The target is a DUF2283 domain-containing protein from a Euryarchaeota archaeon, and the sequence used here may be only one domain of it. The binder is a nanobody, a small antibody domain that grips mainly through three loops, CDR1, CDR2 and CDR3. Residues in both chains are numbered sequentially from the first one shown.

Target sequence: MMVWIELEDVVQLRIRMLLEIKPGLDIEYSIQEGNWALLTLKDGSRLIGFEFLESSDSWTRPDALLQYYEPADDGFYVGIIIPSSVLEDFKDMIFSIEEFPVTLLTYEDINIEGLVTV

Starting nanobody: QVQLQESGGGLVQAGDSLRLSCAASGRTSVEDILGWFRQAPGKEREFVAGIIWTSGATHYADFVKGRFTISRDNVKNTVYLQMNSLKPEDTAVYYCAAVPALEFYLGDFEPAYWGQGTQVTVSS

This is the structural model for those sequences.
Amino acid sequence: MMVWIELEDVVQLRIRMLLEIKPGLDIEYSIQEGNWALLTLKDGSRLIGFEFLESSDSWTRPDALLQYYEPADDGFYVGIIIPSSVLEDFKDMIFSIEEFPVTLLTYEDINIEGLVTV
Amino acid sequence: QVQLQESGGGLVQAGDSLRLSCAASGRTSVEDILGWFRQAPGKEREFVAGIIWTSGATHYADFVKGRFTISRDNVKNTVYLQMNSLKPEDTAVYYCAAVPALEFYLGDFEPAYWGQGTQVTVSS
């Protein structure tokens, strides 16, 4: 049975996973126009990095690559969570740029298997 | 659980090259950096090089940039460290380890799993 899941529900699941890795992590998020979410990760006052929770189409926005690249190039943690259905097209975009140190996850990797993404 | 098995260490002369291998068996977390650390006698362990498992992107400690190269073989679940232009100060036990990428960037990481290590000795 396919279940529609809202982007905010995916965000909350991911926040829970991140807190299992580091229980005291400060996590803020915002839902962005174009159906994606930005998570900001801090350890106290220190910015650690970001996670980009993308939907099936949001990653094709003109400024996506730059939004990922700038913080990664500055030495911040960058995680990107992409629906499995677009993974290969997304990899083609990201892997065209060497030395692009991002952590790439699918919805399946965060235990949202077989769901239709928002 | 992941099991990590290092190989390729040995005794070499300054200026020589060595290639270390780390075979991973069992489950690796997709969020991990798989990498190399080293510990010289009387010193603390230090990061050498790592590869983000899912993207294949690499990280290097400043002191080894340009001399060492990390790579992976996804089919064999193996990570390699090619060490060129070795110096006596590279003498250490080299360990393969897995670290969640988030913990790596936090800078206060303690890998849950280490290999037994492989000795690299560089004589002048």
């Amino acid at each position: 049975m396919m279940v529609w899941i809202e982007l905010e529900d995916v965000v909350q699941l991911r926040i829970r996973m991140l807190l299992e890795i580091k229980p005291g992590l400060d996590i803020e998020y915002s839902i962005q126009e174009g159906n994606w979410a930005l998570l900001t990760l801090k350890d106290g006052s220190r910015l650690i990095g970001f996670e980009f929770l993308e939907s099936s189409d949001s990653w094709t926005r003109p400024d996506a690559l730059l939004q990922y690249y700038e913080p990664a190039d500055d030495g911040f943690y960058v995680g990107i969570i992409i629906p499995s259905s677009v993974l290969e097209d997304f990899k083609d975009m990201i892997f065209s740029i060497e030395e692009f140190p991002v952590t790439l996850l699918t919805y399946e990797d965060i235990n949202i298997e077989g769901l239709v993404t928002v | 659980q992941v099991q990590l098995q290092e190989s390729g260490g040995g005794l070499v002369q300054a200026g020589d090259s060595l290639r270390l291998s780390c075979a991973a068996s069992g489950r690796t977390s997709v969020e991990d950096i798989l990498g190399w650390f080293r510990q010289a006698p009387g010193k603390e362990r230090e990061f050498v090089a790592g590869i983000i498992w899912t993207s294949g992107a690499t990280h290097y400690a400043d002191f080894v940039k340009g001399r060492f190269t990390i790579s992976r073989d996804n089919v064999k679940n193996t990570v390699y460290l090619q060490m060129n232009s070795l110096k006596p100060e590279d003498t250490a036990v080299y360990y393969c380890a897995a670290v969640p990428a988030l913990e790596f960037y936090l800078g206060d990481f303690e890998p849950a799993y280490w290999g037994q290590g492989t000795q690299v000795t560089v004589s002048s």

The site on the target has two neighboring parts. One is a greasy patch including I21, L25, I48 and Y77, with the charged residues K22 and R46 close by. The other runs through F95, P101, V102, L104 and L105, where the target's backbone also offers hydrogen bonds, with R14 and D109 nearby. In the starting model, CDR3 covers the first part, while CDR1 and CDR2 cover the second. Everything here, structures and outcomes alike, is computed from modeled interfaces; nothing has been measured.

Trial 1 makes V30W + T54V. Versus the parent sequence, V30W + T54V is predicted to bind worse, so the parent stays. In the parent, V30 in CDR1 touches the target's L105 and D109, and T54 in CDR2 hydrogen-bonds to the backbone of L104. In the variant, W30 moves over to K91, and V54 keeps only a faint touch on F95 and L104. The salt bridge from the binder's E31 to the target's R14 also disappears. Valine has no hydroxyl to replace threonine's hydrogen bond, which probably contributes, but the two mutations can't be separated.

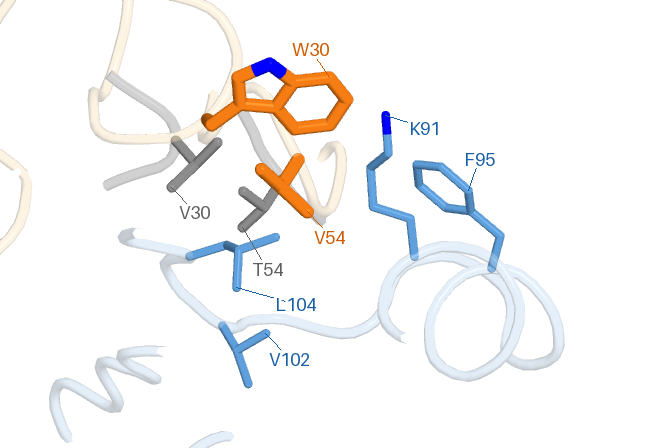
V30W + T54V near the target's K91, F95, V102 and L104, with the old side chains in gray, the new ones in orange and the target's residues in blue. The close-ups each come from a single predicted structure, whose polar contacts are dashed; the text counts only contacts that most of the models share.

Trial 2 makes H59A + P100H + L102M. If these were made together, predicted binding to the target would probably be compromised, and the parent sequence is kept. Position 59, in CDR2, has no steady contact before or after. In CDR3, H100 sits more firmly on the target's I21 than P100 did, and M102 reaches L25 and L41 as well as the I21 and Y77 that L102 already covers. The contacts look richer, so they don't explain the poorer result.

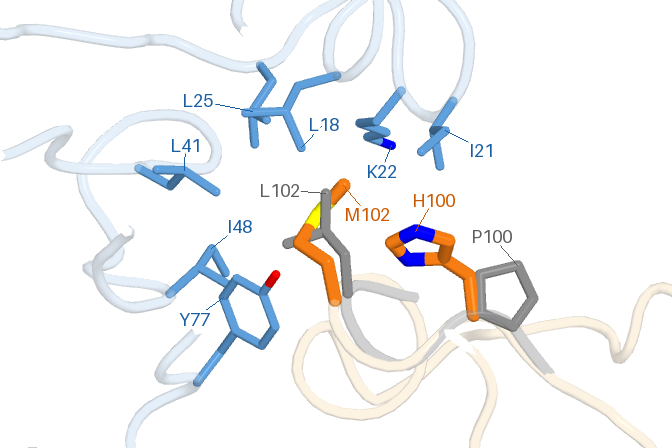
P100H and L102M beside the target's L18, I21, K22, L25, L41, I48 and Y77.

Trial 3 makes S55T, a single mutation in CDR2. Its entry lists the predicted effect on binding as null, or close to it, and the parent sequence carries on unchanged. S55 packs against the target's F95 and V102 and hydrogen-bonds to the backbone of V102. T55 does the same. Threonine keeps the hydroxyl and adds only a methyl group, which likely explains why so little changes.

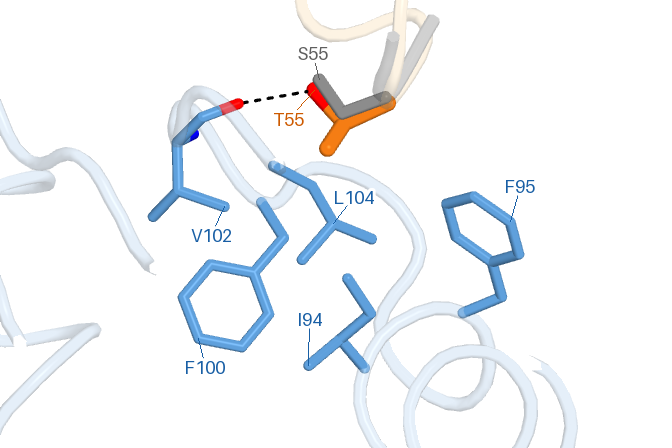
S55T near the target's I94, F95, F100, V102 and L104.

Trial 4 makes E31G + Y105D + L106I. In this variant, predicted recognition of the target is far poorer, and the parent sequence stays. The mutations put three parent contacts at stake: E31's salt bridge with the target's R14, Y105's packing on G75, F76 and Y77, and L106's packing on K22, D43 and I48. The model finds no reliable placement for the variant, so there are no new contacts to compare. Glycine cannot form the salt bridge, but this trial can't show how much each change matters.

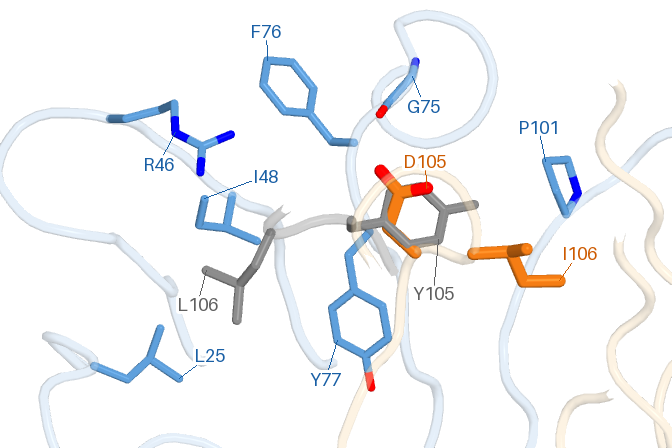
Y105D and L106I, laid onto the earlier pose, near the target's L25, R46, I48, G75, F76, Y77 and P101.

Trial 5 makes Y105D alone. Predicted binding goes down, and by a large margin, so the parent sequence remains. Y105 in CDR3 lies against the target's G75, F76 and Y77. With D105 the modeled complex again has no dependable arrangement. A short, charged side chain is probably a poor substitute for a broad aromatic one beside F76 and Y77, and here no other mutation shares the blame.

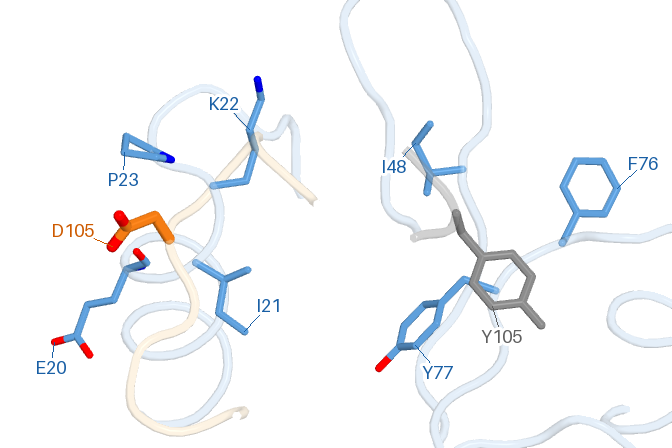
Y105D, laid onto the earlier pose, near the target's E20, I21, K22, P23, I48, F76 and Y77.

Trial 6 makes T54G + A57S + L102F. Given this trio, the binder's predicted binding drops steeply, and the parent sequence is retained. F102 spreads across the target's L18, I21, K22, L25, L41 and Y77, well beyond the I21 and Y77 that L102 covers. S57 still packs on P101, as A57 did. In CDR2, though, G54 loses all steady contact with L104, and the neighboring I52 loses P101. Glycine has no side chain to make the lost hydrogen bond, a likely part of the cost, though the trio doesn't isolate it.

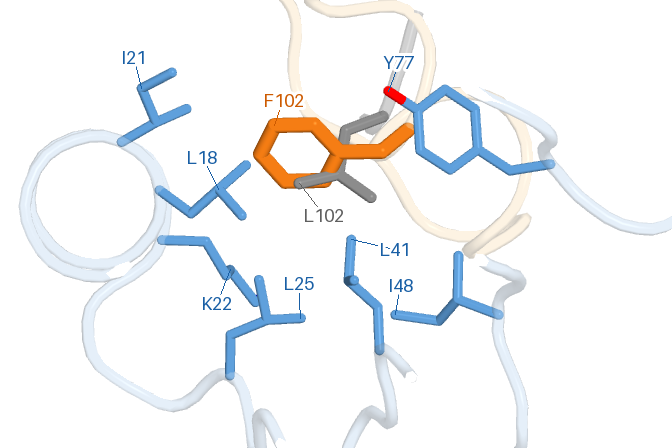
L102F among the target's L18, I21, K22, L25, L41, I48 and Y77.

Trial 7 makes T54I + S55A. Versus the parent sequence, this pair is predicted to bind far worse, and the parent keeps its place. Both parent residues hydrogen-bond through their side chains to the target's backbone, T54 at L104 and S55 at V102. Neither isoleucine nor alanine can do that. The variant has no trustworthy modeled pose, so the loss of both bonds is a plausible reason rather than an observed one.

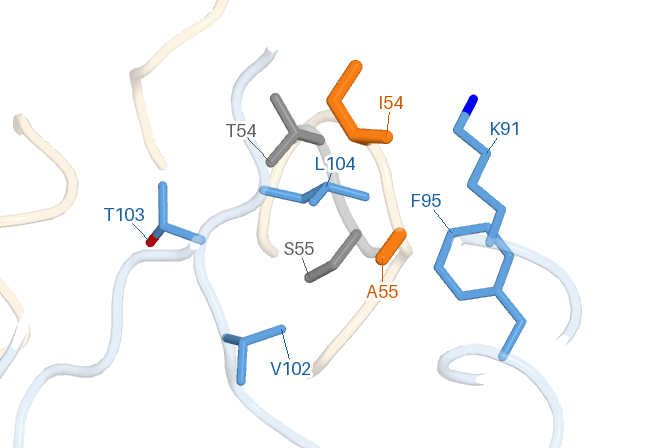
T54I and S55A, laid onto the earlier pose, near the target's K91, F95, V102, T103 and L104.

Trial 8 makes P111K, a single mutation late in CDR3. If it were made, predicted binding to the target would probably be improved, so the variant becomes the new parent sequence. P111 has no steady contact with the target, whereas K111 packs on I21. Lysine's long side chain has a greasy stretch before its charge, which probably lets it add cover there.

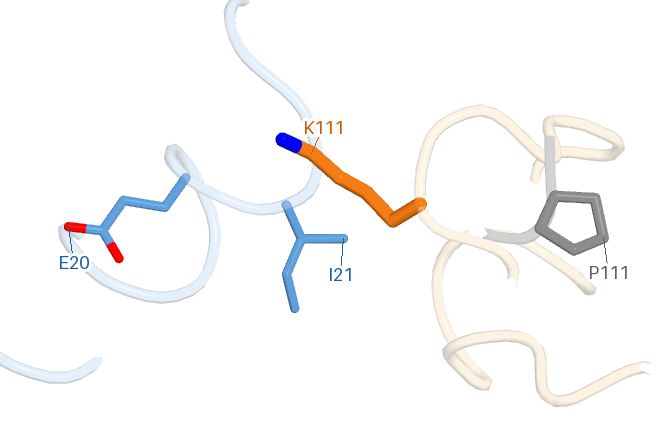
P111K beside the target's E20 and I21.

Trial 9 makes T54S + L106A on that new parent. The entry lists the predicted effect on binding as favorable, and both mutations are carried forward. S54 keeps the side-chain hydrogen bond to the backbone of the target's L104, though T54's second one, to V102, is gone. A106 gives up D43 but still packs on K22 and I48, and its own backbone still bonds to R46. Elsewhere, T58 gains a hydrogen bond to E99, P100 packs on I21, and K111 bonds to the backbone of E20. The smaller side chains may allow a better overall fit, but the pair can't be divided into separate effects.

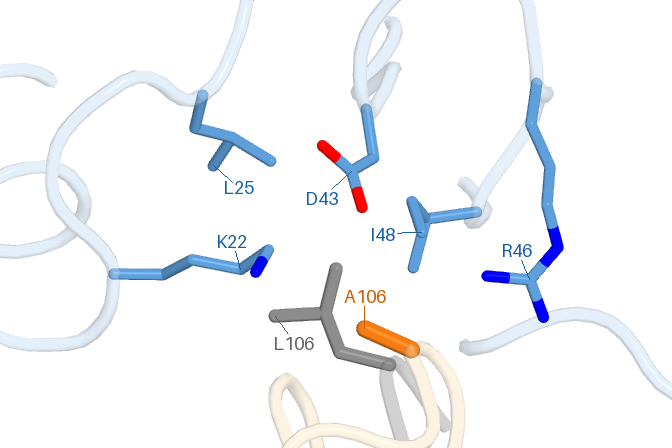
L106A near the target's K22, L25, D43, R46 and I48.

Trial 10 makes Y105L. In this variant, predicted recognition of the target is much poorer, so the parent sequence stands. Y105 packs on the target's G75, F76 and Y77, and its backbone bonds to R46. L105 keeps only Y77, and the nearby L102 loses I21. Leucine is greasy but smaller than tyrosine and not aromatic, so greasiness alone is probably not enough here.

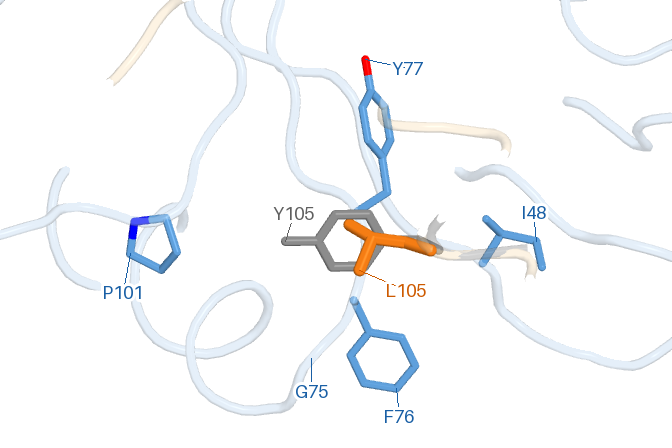
Y105L near the target's I48, G75, F76, Y77 and P101.

Trial 11 makes I52N + A101M + L102N. Predicted binding goes down sharply, and the parent sequence is unchanged. I52 packs on the target's P101 and V102, A101 on Y77, and L102 on I21 and Y77. Two of the three mutations put polar asparagine where a greasy side chain met greasy neighbors, a likely mismatch. The model offers no reliable pose for the variant, and the three effects remain tangled.

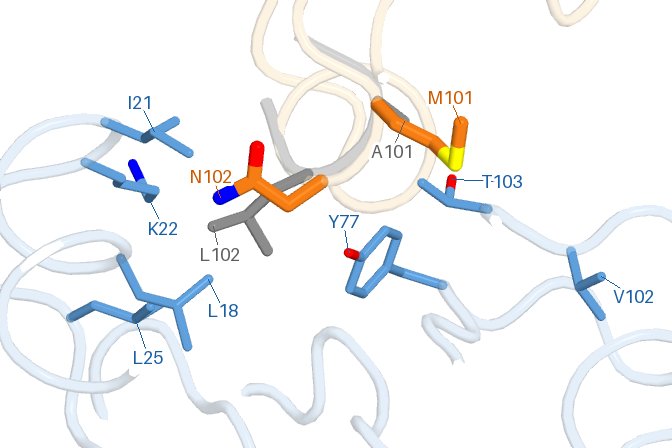
A101M and L102N, laid onto the earlier pose, near the target's L18, I21, K22, L25, Y77, V102 and T103.

Trial 12 makes S55H + K111W. Given both, the binder's predicted binding drops, and the parent sequence is kept. S55 loses its packing on the target's F95 and its hydrogen bond to the backbone of V102; H55 only grazes L104. K111 gives up its bond to the backbone of E20, and W111 makes slight contact with I21. The binder's E103 gains a salt bridge with K22, but evidently not enough to compensate. Histidine's bulk may suit position 55 poorly, though W111 could share the cost.

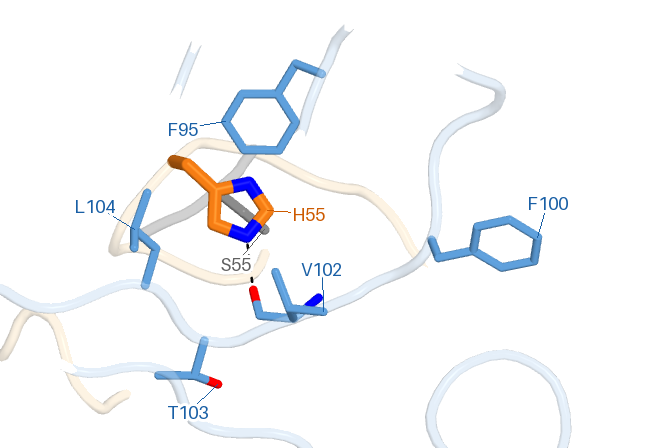
S55H near the target's F95, F100, V102, T103 and L104.

Trial 13 makes V30I. Versus the parent sequence, it is predicted to bind about equally well, so the parent is not replaced. V30 and I30 both pack on the target's L105 and D109. Isoleucine is just one carbon larger and equally greasy, which fits the lack of any clear change.

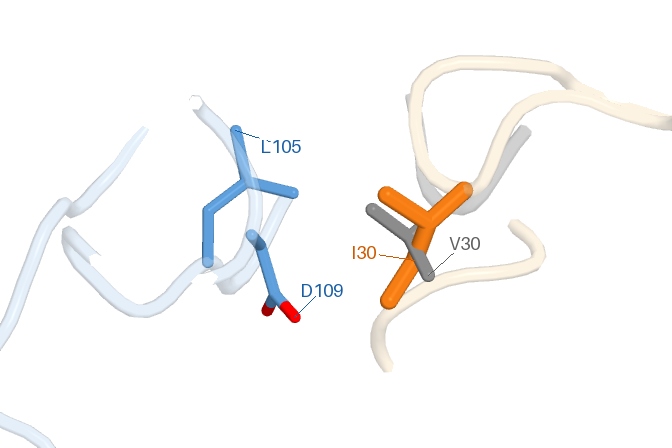
V30I near the target's L105 and D109.

Trial 14 makes S54Q + E103D. If both were made, predicted binding to the target would probably be badly compromised, and the parent sequence holds. Q54 keeps the hydrogen bond to the backbone of L104 but loses the packing there. D103 gains a salt bridge with the target's K22, where E103 had only a slight touch on I21. Meanwhile V30 lets go of L105 and D109, and E31 loses its salt bridge with R14. Glutamine's extra length may disturb the fit of CDR2, but E103D is also in play.

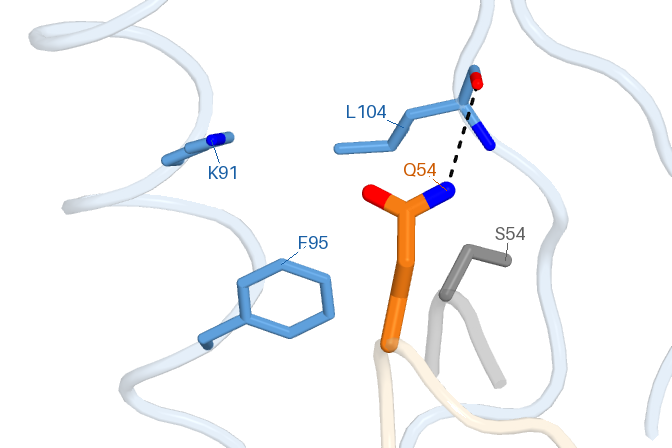
S54Q near the target's K91, F95 and L104.

Trial 15 makes V30S + E103F + A106Y. The entry lists the predicted effect on binding as unfavorable, and the parent sequence stays. S30 trades packing on L105 and D109 for a hydrogen bond to D109. F103 packs on I21 and K22, and Y106 adds L25 and D43 to A106's contacts. Yet P100 and L102 both come away from I21, and K111 loses its bond to E20's backbone. The two bulky newcomers in CDR3 may crowd out their neighbors, though no single mutation can be blamed.

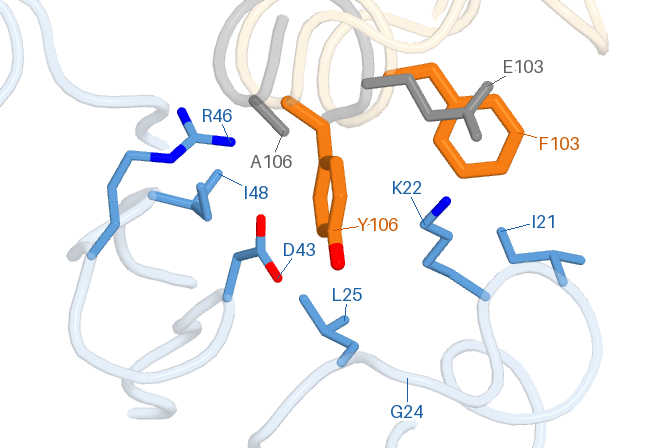
E103F and A106Y near the target's I21, K22, G24, L25, D43, R46 and I48.

Trial 16 makes L102E. In this variant, predicted recognition of the target is far poorer, and the parent sequence remains. L102 packs on I21 and Y77; for E102 the model has no dependable placement. A negative charge is probably unwelcome against that greasy surface, and this time the mutation stands alone.

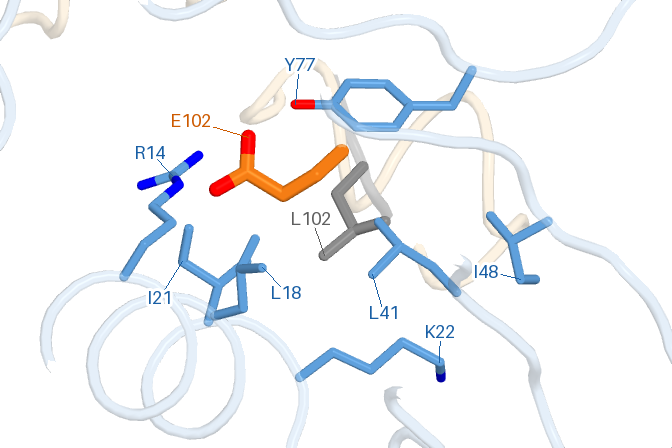
L102E, laid onto the earlier pose, near the target's R14, L18, I21, K22, L41, I48 and Y77.

Trial 17 makes T28I + V30N + S55T. Predicted binding goes up, and all three mutations join the parent sequence. Position 28 has no steady contact before or after. N30 loses L105 but gains a hydrogen bond to D109 while still packing on it. T55 keeps its bond to the backbone of V102 and packs on V102 instead of F95. Asparagine's polar side chain suits an acidic neighbor, a plausible help, but the gain belongs to the trio.

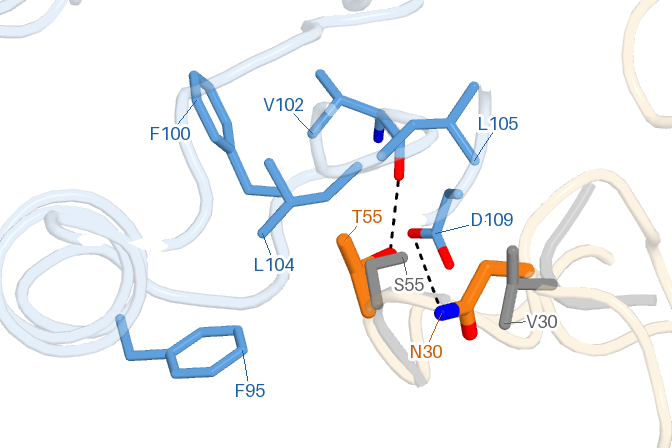
V30N and S55T near the target's F95, F100, V102, L104, L105 and D109.

That last variant is the overall best, and it is predicted to bind far better than the starting nanobody. It differs from the start by T28I, V30N, T54S, S55T, L106A and P111K.

Final nanobody: QVQLQESGGGLVQAGDSLRLSCAASGRISNEDILGWFRQAPGKEREFVAGIIWSTGATHYADFVKGRFTISRDNVKNTVYLQMNSLKPEDTAVYYCAAVPALEFYAGDFEKAYWGQGTQVTVSS

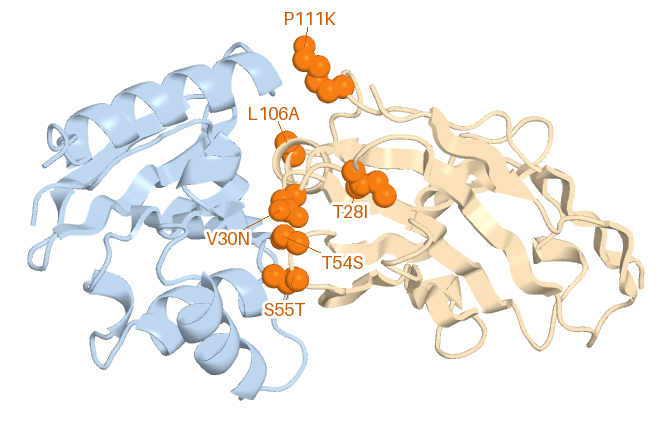
The whole final complex, with the target in pale blue, the binder in pale orange and the side chains that differ from the start as orange spheres.

What does this target want from a binder? The predictions favor a broad aromatic side chain at position 105, against G75, F76 and Y77: aspartate and leucine each fail there alone. At position 102 they favor a greasy side chain of leucine's size over I21 and Y77. Glutamate alone is very costly, and the larger or polar replacements also accompany losses, though always in company.

In CDR2, the target's backbone at V102 and L104 favors small side chains with a hydroxyl. Serine or threonine serves at 55, and serine at 54 belongs to the best design. Variants with greasy, missing or longer side chains at these positions all do worse, but never as single mutations.

Position 111 favors lysine, whose benefit over proline is seen alone. Position 106 seems to suit a small residue such as alanine, and position 30 tolerates valine or isoleucine, with asparagine in the best design; the evidence for alanine and asparagine comes from combinations. E31, facing R14, looks worth keeping, though it was never tested alone. Above all, avoid putting a negative charge on the greasy patch, and don't count contacts as proof of progress: several variants gain them and are still predicted to bind worse.